User: The target is an AsnC family transcriptional regulator from Hyphomicrobiales. Its site combines a strand's backbone hydrogen-bonding groups with hydrophobic and charged side chains. How can a minibinder satisfy that mixture?

Target: MVSDLELRILRKLQADGRMTNAALAEAVNLSAASCHRYKQKLLQDGLISSIRAHVRPEAVHLSTLVMVGVVLDQSTQESLSEFEKAICCNELKGVLDCYLVSGEYDYILKIRVRDIEAFNRLHANHLIRLPRVSQLRTFFVLKAVRDNELLPF

Starting binder: SYSKEIQEKAIYYIDEFFKYLKELGAEIFPEKEGKTIYYVAHRKDPESGKEHTYILNVRKNDNGEYVEVIFDWLNGGFTDSDEAIDRLKKR

Modelled complex:
């Protein structure tokens, strides 16, 4: 169960992951020692999953964003498990996210690659070979209007 | 100005998929339905015998601007383009 104090700490760190312990302690009305202990507990308990830089895709030549709807041949637990095992393979590095969804697709993939040629290779060599897949529908993202990962709490 | 950039991207995506379909050795069949053109292609993997159907969906608005570019892959072969297009619509 997350306390009100823990929520305040999480909000500050989400807004500024480089926030010093002293600045954070002052912002949430804790001693530096207490603030340090709360931060370490949040990391240890996994309430902070990671601290990372937000890298601009164009800076690392991954400007092509593609969304893919996946339809499996069967909606059984076995088919889902087989597909999920395969999609998590390291050879599929361009696949950033995979969501099991309700509706016309079984999964939605978020993919970043260098260009369409790289996507075509990923498609031909890996995506169409994924187990249980009957259809892939590819949506090329023309503009990322809002790409915000900040949680509203 | 960002509309021009979007059109350049759409044209680029369309060109790259035609190149991809031709590199696969697929025969492409255009099927017009209203303002949408479906480019249907079939391929049989010579080694596995697995059949693949590819459909590029392209739609223009009244100004001739591309407003829809969608690429579909379907596991299996179809006897004609209308059957393949119907499969997309029956999900």
């Amino acid at each position: 169960m997350v306390s009100d104090l823990e929520l305040r700490i999480l909000r500050k760190l989400q807004a500024d992951g480089r926030m010093t312990n002293a600045a954070l302690a002052e912002a949430v009305n804790l001693s530096a020692a207490s603030c340090h202990r709360y931060k370490q507990k949040l990391l240890q308990d996994g309430l902070i999953s990671s601290i990372r830089a937000h890298v601009r895709p164009e800076a690392v030549h991954l400007s092509t964003l593609v969304m893919v709807g996946v339809v499996l041949d069967q909606s059984t637990q076995e088919s889902l498990s087989e597909f999920e095992k395969a999609i998590c393979c390291n050879e599929l590095k361009g696949v950033l996210d995979c969501y099991l969804v309700s509706g016309e697709y079984d999964y939605i993939l978020k993919i970043r690659v260098r260009d369409i040629e790289a996507f075509n290779r990923l498609h031909a060599n890996h995506l169409i070979r994924l187990p249980r897949v009957s259809q892939l529908r590819t949506f090329f993202v023309l503009k990322a209007v809002r790409d915000n990962e900040l949680l509203p709490f | 100005s960002y509309s021009k950039e979007i059109q350049e991207k759409a044209i680029y995506y369309i060109d790259e998929f035609f190149k991809y379909l031709k590199e696969l050795g697929a025969e492409i069949f255009p099927e017009k339905e209203g303002k949408t053109i479906y480019y249907v292609a079939h391929r049989k993997d010579p080694e596995s015998g697995k059949e693949h159907t590819y459909i590029l969906n392209v739609r223009k608005n009244d100004n001739g601007e591309y407003v829809e570019v969608i690429f579909d892959w379907l596991n299996g072969g179809f006897t004609d383009s209308d059957e393949a297009i119907d499969r997309l619509k029956k999900r």

Model: The starting binder pairs its fourth strand with target residues 134 to 138 and lays its first helix against target Ile116, Phe140 and Leu142. All structures and binding effects here are computed, not measured. Each variant is compared with the working design, the best so far.

User: Should Tyr12Met + Lys50Phe + Val69Met + Leu88Ser be avoided?

Model: Not necessarily; the predicted effect is neutral. Met12 loses contact with target Ile116, and Phe50 cannot make lysine's hydrogen bond to the target Ile128 backbone. Possibly in compensation, Met69 reaches target Phe140 and Ser88 hydrogen-bonds to target Arg137.

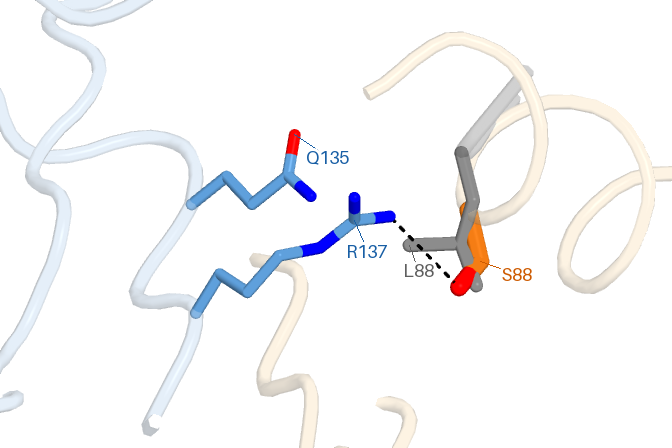
Leu88Ser beside target Gln135 and Arg137, with the old side chain gray, the new one orange and target residues blue. Throughout, dashed lines are the polar contacts of just the one model drawn; a bond that most other predictions lack is treated as absent in the text.

User: Suppose Ala10Ile + Lys50Phe + Phe71Tyr + Leu88Phe is introduced. What happens?

Model: Probably little change in predicted binding. Ile10, Tyr71 and Phe88 add packing against target Leu142, Phe119 and Arg137, respectively. However, the Lys50 hydrogen bond and binder Phe17's hydrophobic contacts disappear, perhaps cancelling the gains.

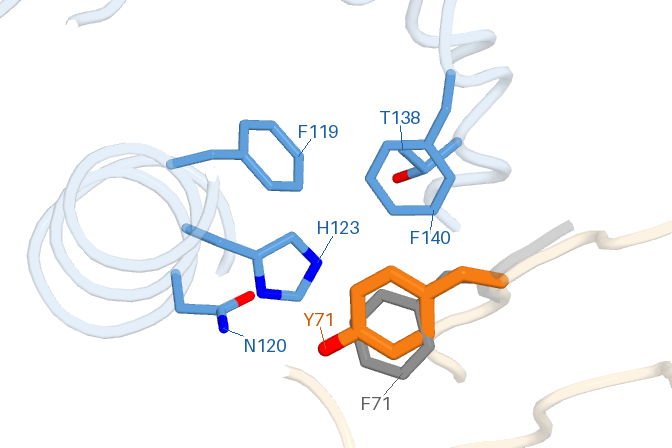
Phe71Tyr with target Phe119, His123, Thr138 and Phe140.

User: Does Ile6Ala + Phe17Leu + His52Arg + Arg91Tyr improve affinity?

Model: No, predicted affinity is steady. Ala6 still reaches target Leu142, while Leu17 keeps target Phe140 but loses Ile116 and Phe119. Arg52 makes no lasting contact, and Tyr91 gives up arginine's packing and its hydrogen bond to target Gln135. These contacts seem dispensable.

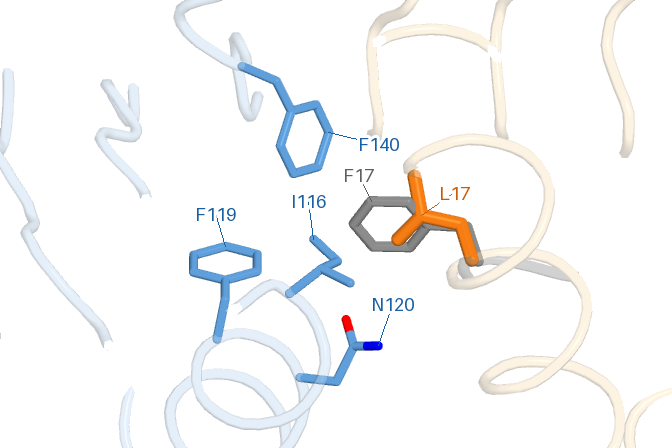
Phe17Leu near target Ile116, Phe119 and Phe140.

User: Is the binder improved by Glu16Ala + Glu33Lys?

Model: It appears so in the predictions, and this becomes the working design. Ala16, in the first helix, touches target Ile116 as glutamate does, and position 33, in the first strand, has no stable contact either way. The contacts do not explain the gain. Removing negative charge near target Glu117 might help, but neither substitution is tested alone.

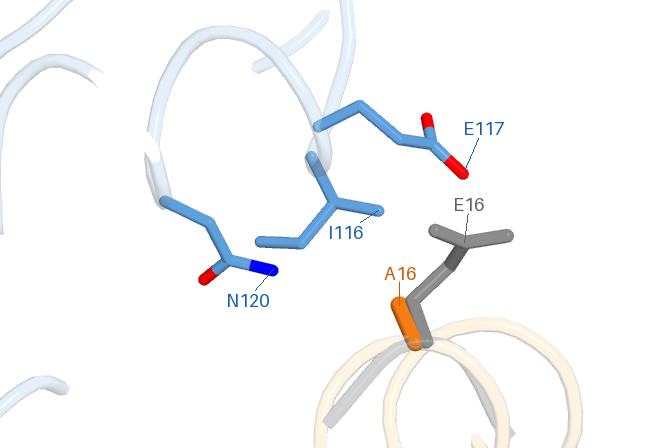
Glu16Ala beside target Ile116, Glu117 and Asn120.

User: Is it true, as my colleague thinks, that Ile6Ser + Tyr12Gln + Asn57Ser + Ile70Met weakens binding?

Model: No, modelled binding is comparable. Met70 preserves isoleucine's packing against target Arg137 and Phe139, and Ser57 loses only a marginal contact. Ser6 just grazes target Leu142, and Gln12 lets go of target Ile116 and Glu117, suggesting tolerance at these helix positions.

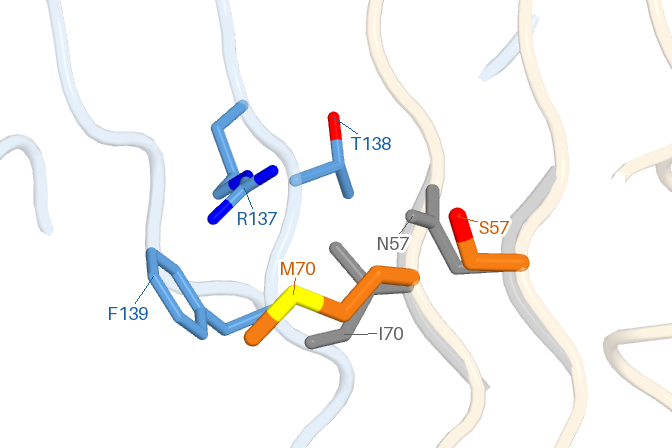
Ile70Met and Asn57Ser with target Arg137, Thr138 and Phe139.

User: Should Tyr2Trp + Lys9Trp + Tyr20Glu + Ile70Thr be avoided?

Model: Yes, predicted binding drops. Glu20 loses tyrosine's hydrogen bond to target His123 and its contact with Ala124. The smaller, polar Thr70 gives up packing against target Arg137 and Phe139. Both tryptophans touch target Leu142, but the Lys9 hydrogen bond to its backbone is gone. Any of these losses could contribute.

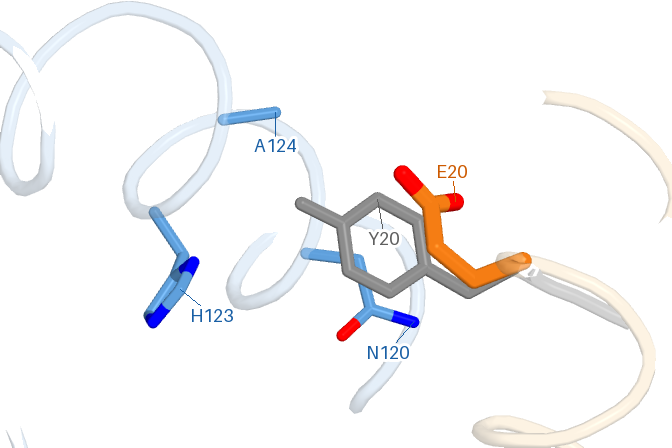
Tyr20Glu with target Asn120, His123 and Ala124.

User: Suppose the binder carries Ala10Ile + Tyr13Ile + Ala16Leu + Leu88Trp. What happens?

Model: Little change is expected. Ile13 loses target Leu142 while Ile10 picks it up, and Leu16 stays against target Ile116. Trp88, in the second helix, spreads across target Tyr105 and residues 135 to 137, yet the extra contact brings no net gain.

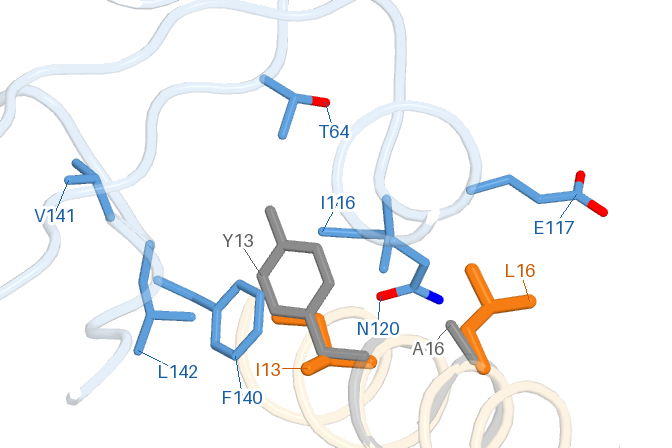
Tyr13Ile and Ala16Leu near target Ile116, Phe140 and Leu142.

User: Can you tell me whether Ile70Gln + Asp72Val + Trp73Val + Leu74Asn improves affinity?

Model: No, predicted affinity drops sharply. In the pairing strand, Trp73's broad ring contacts target His123, Ile128, Val133, Gln135 and Leu136. Valine keeps only His123 and the backbone hydrogen bond to Leu136. Val72 also forfeits the salt bridge to target Arg137. New hydrogen bonds from binder Gln70 and Asn74 apparently cannot compensate.

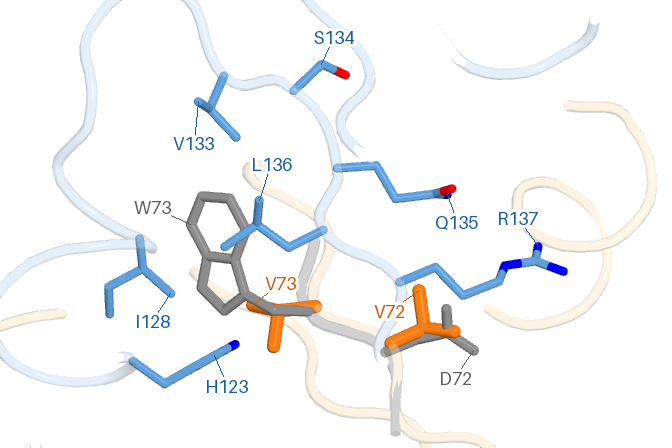
Trp73Val and Asp72Val with target His123, Ile128, Leu136 and Arg137.

User: Is the binder improved by Trp73Arg + Leu74Glu + Arg87Lys + Leu88Met?

Model: It appears not; computed binding is far worse. Arg73 keeps the backbone pairing but loses target His123, Val133 and Gln135, and its charge probably suits this largely hydrophobic patch poorly. Glu74 loosens the contact with target Gln135. Binder positions 87 and 88 hardly engage the target before or after.

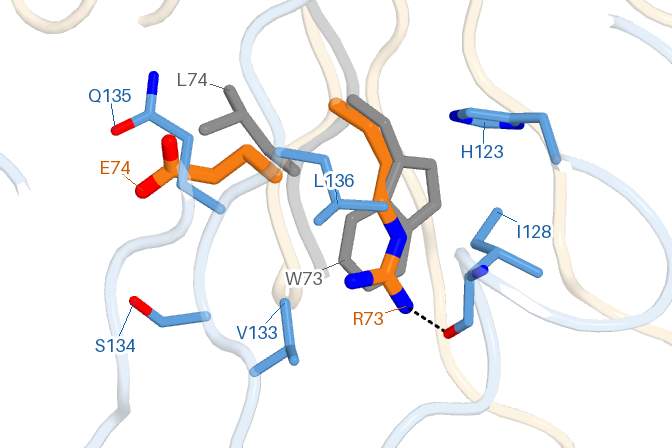
Trp73Arg and Leu74Glu with target Ile128, Val133, Gln135 and Leu136.

User: My colleague thinks the Lys9Trp + Ala10Ile + Tyr13Val + Ile70Asp variant binds more poorly. Is that true?

Model: No, predicted binding is comparable. Asp70 loses target Phe139, Val13 loses target Leu142, and the Lys9 hydrogen bond goes. Trp9 and Ile10 both cover Leu142, which may compensate. Lys9Trp is thus tolerated in at least one combination.

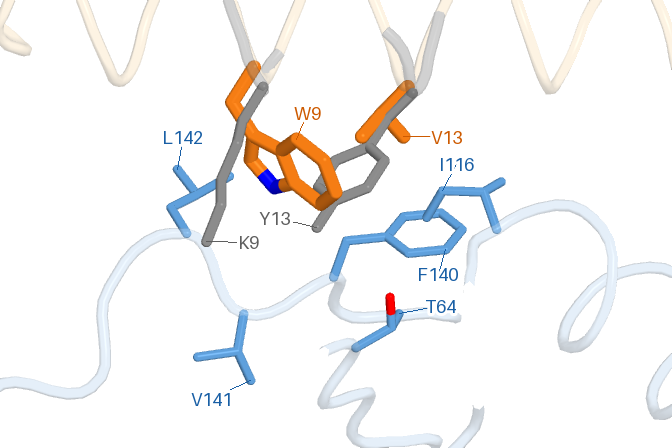
Tyr13Val and Lys9Trp near target Ile116, Phe140 and Leu142.

User: Should Phe18Leu + Lys60Arg be avoided?

Model: Not necessarily; the pair is modelled as neutral. Neither position holds a target contact before or after. Elsewhere, binder Tyr20 loses its hydrogen bond to target His123, so that bond seems inessential.

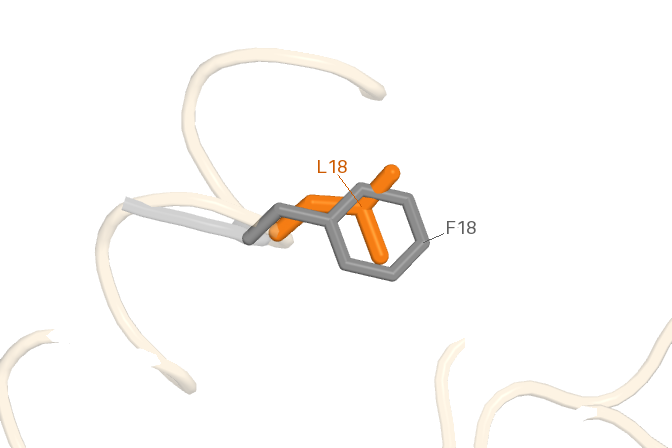
Phe18Leu, with no target residue close enough to draw.

User: Suppose Lys4Pro + Phe71Leu is introduced. What happens to binding?

Model: The prediction is little change. Position 4 stays off the interface. Leu71 loses the ring's packing against target His123, Thr138 and Phe140 but retains the backbone hydrogen bond to Thr138, suggesting that an aromatic ring is optional here.

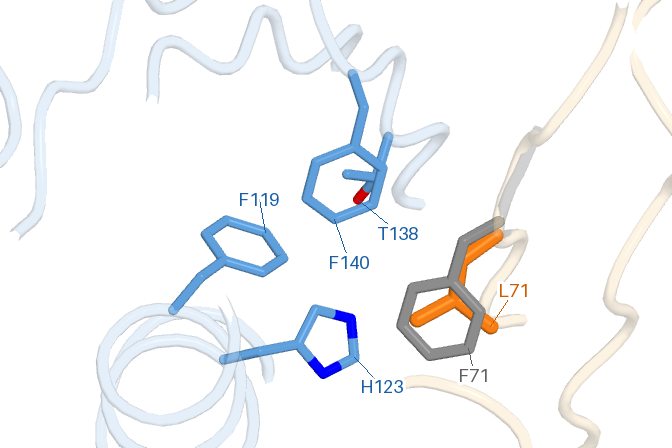
Phe71Leu with target Phe119, His123, Thr138 and Phe140.

User: Does Trp73Met + Asn75Ser improve affinity?

Model: No, predicted affinity drops. Ser75 preserves asparagine's contacts with target Ser134, which points to position 73 as the likelier cause. Methionine reaches target His123, Ile128 and Leu136 but misses Val133 and Gln135. Hydrophobicity without tryptophan's breadth seems insufficient.

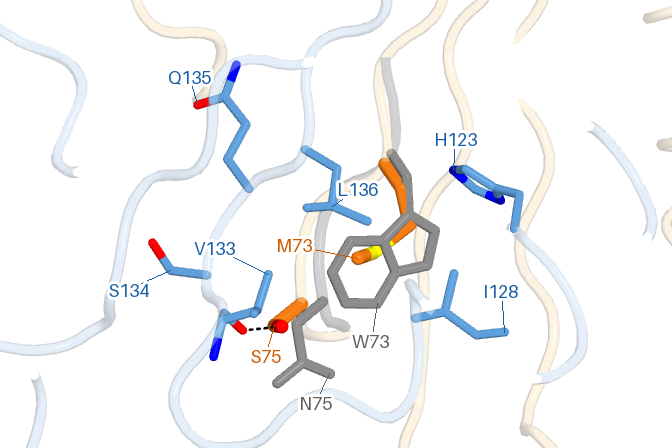
Trp73Met and Asn75Ser with target His123, Ile128, Val133 and Ser134.

User: Is the binder improved by Ala10Leu + Phe17Gly + Ile70Val + Phe71Leu?

Model: It appears so; predicted binding strengthens, and this becomes the working design. Leu10 rests against target Leu142, which alanine scarcely reaches. Val70 keeps target Arg137 and Phe139, while Leu71 keeps its backbone pairing and, this time, target His123 and Phe140. Phe17 has no lasting contact by this stage, nor does Gly17. The new packing may help, but Ile10 makes that contact in neutral variants, so no single substitution earns the credit.

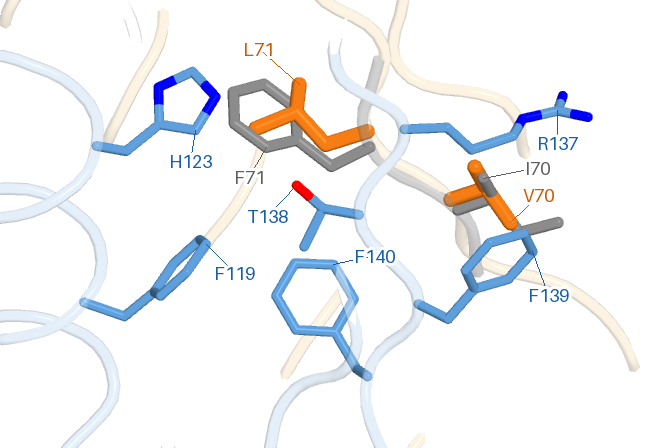
Phe71Leu and Ile70Val with target His123, Arg137, Phe139 and Phe140.

User: Is my colleague right that Asp45Asn + Leu71His weakens binding?

Model: No, computed binding is comparable. Asn45 loses the salt bridge to target Arg129, as does binder Glu47. His71 keeps target Phe140 and the backbone pairing but loses His123. New hydrogen bonds elsewhere, to target Asn120 and Val133, may offset this.

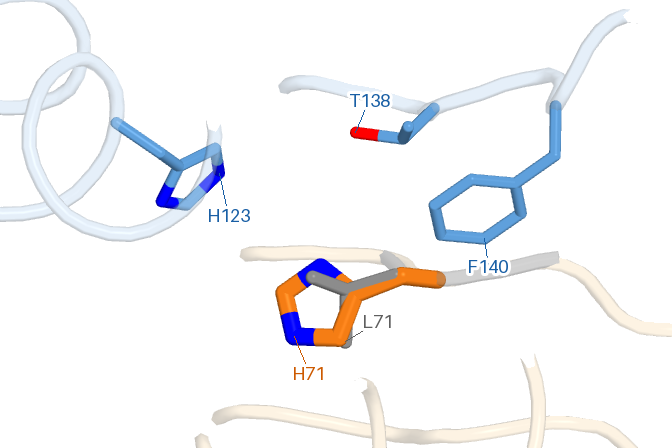
Leu71His with target His123, Thr138 and Phe140.

User: Which design is best overall?

Model: The one carrying Ala10Leu + Glu16Ala + Phe17Gly + Glu33Lys + Ile70Val + Phe71Leu. It is predicted to bind far better than the start, with a confidently modelled interface.

Final binder: SYSKEIQEKLIYYIDAGFKYLKELGAEIFPEKKGKTIYYVAHRKDPESGKEHTYILNVRKNDNGEYVEVVLDWLNGGFTDSDEAIDRLKKR

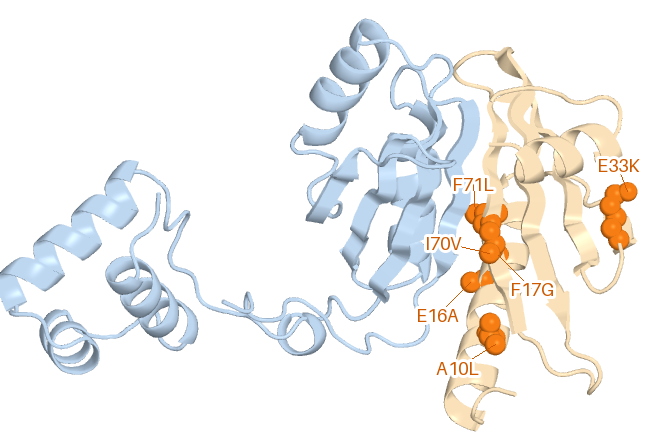
The final complex, with the target pale blue, the binder pale orange and side chains that differ from the start as orange spheres.

User: What does this target want from a binder?

Model: The predictions favor a strand whose positions 71, 73 and 75 pair with target Thr138, Leu136 and Ser134. Tryptophan at 73 is the clearest preference: every variant replacing it fares worse, though each carries other substitutions. Medium-sized hydrophobic side chains suffice at 70 and 71, alongside Asp72 for target Arg137 and Leu74 for target Gln135.

On the first helix, the favored design has Leu10, Tyr13 and Ala16 covering the target's Ile116, Phe140 and Leu142 patch, with Tyr20 against target His123. The predictions argue against shrinking or charging binder position 73 and, less certainly, against losing Asp72, making 74 polar or placing glutamate at 20.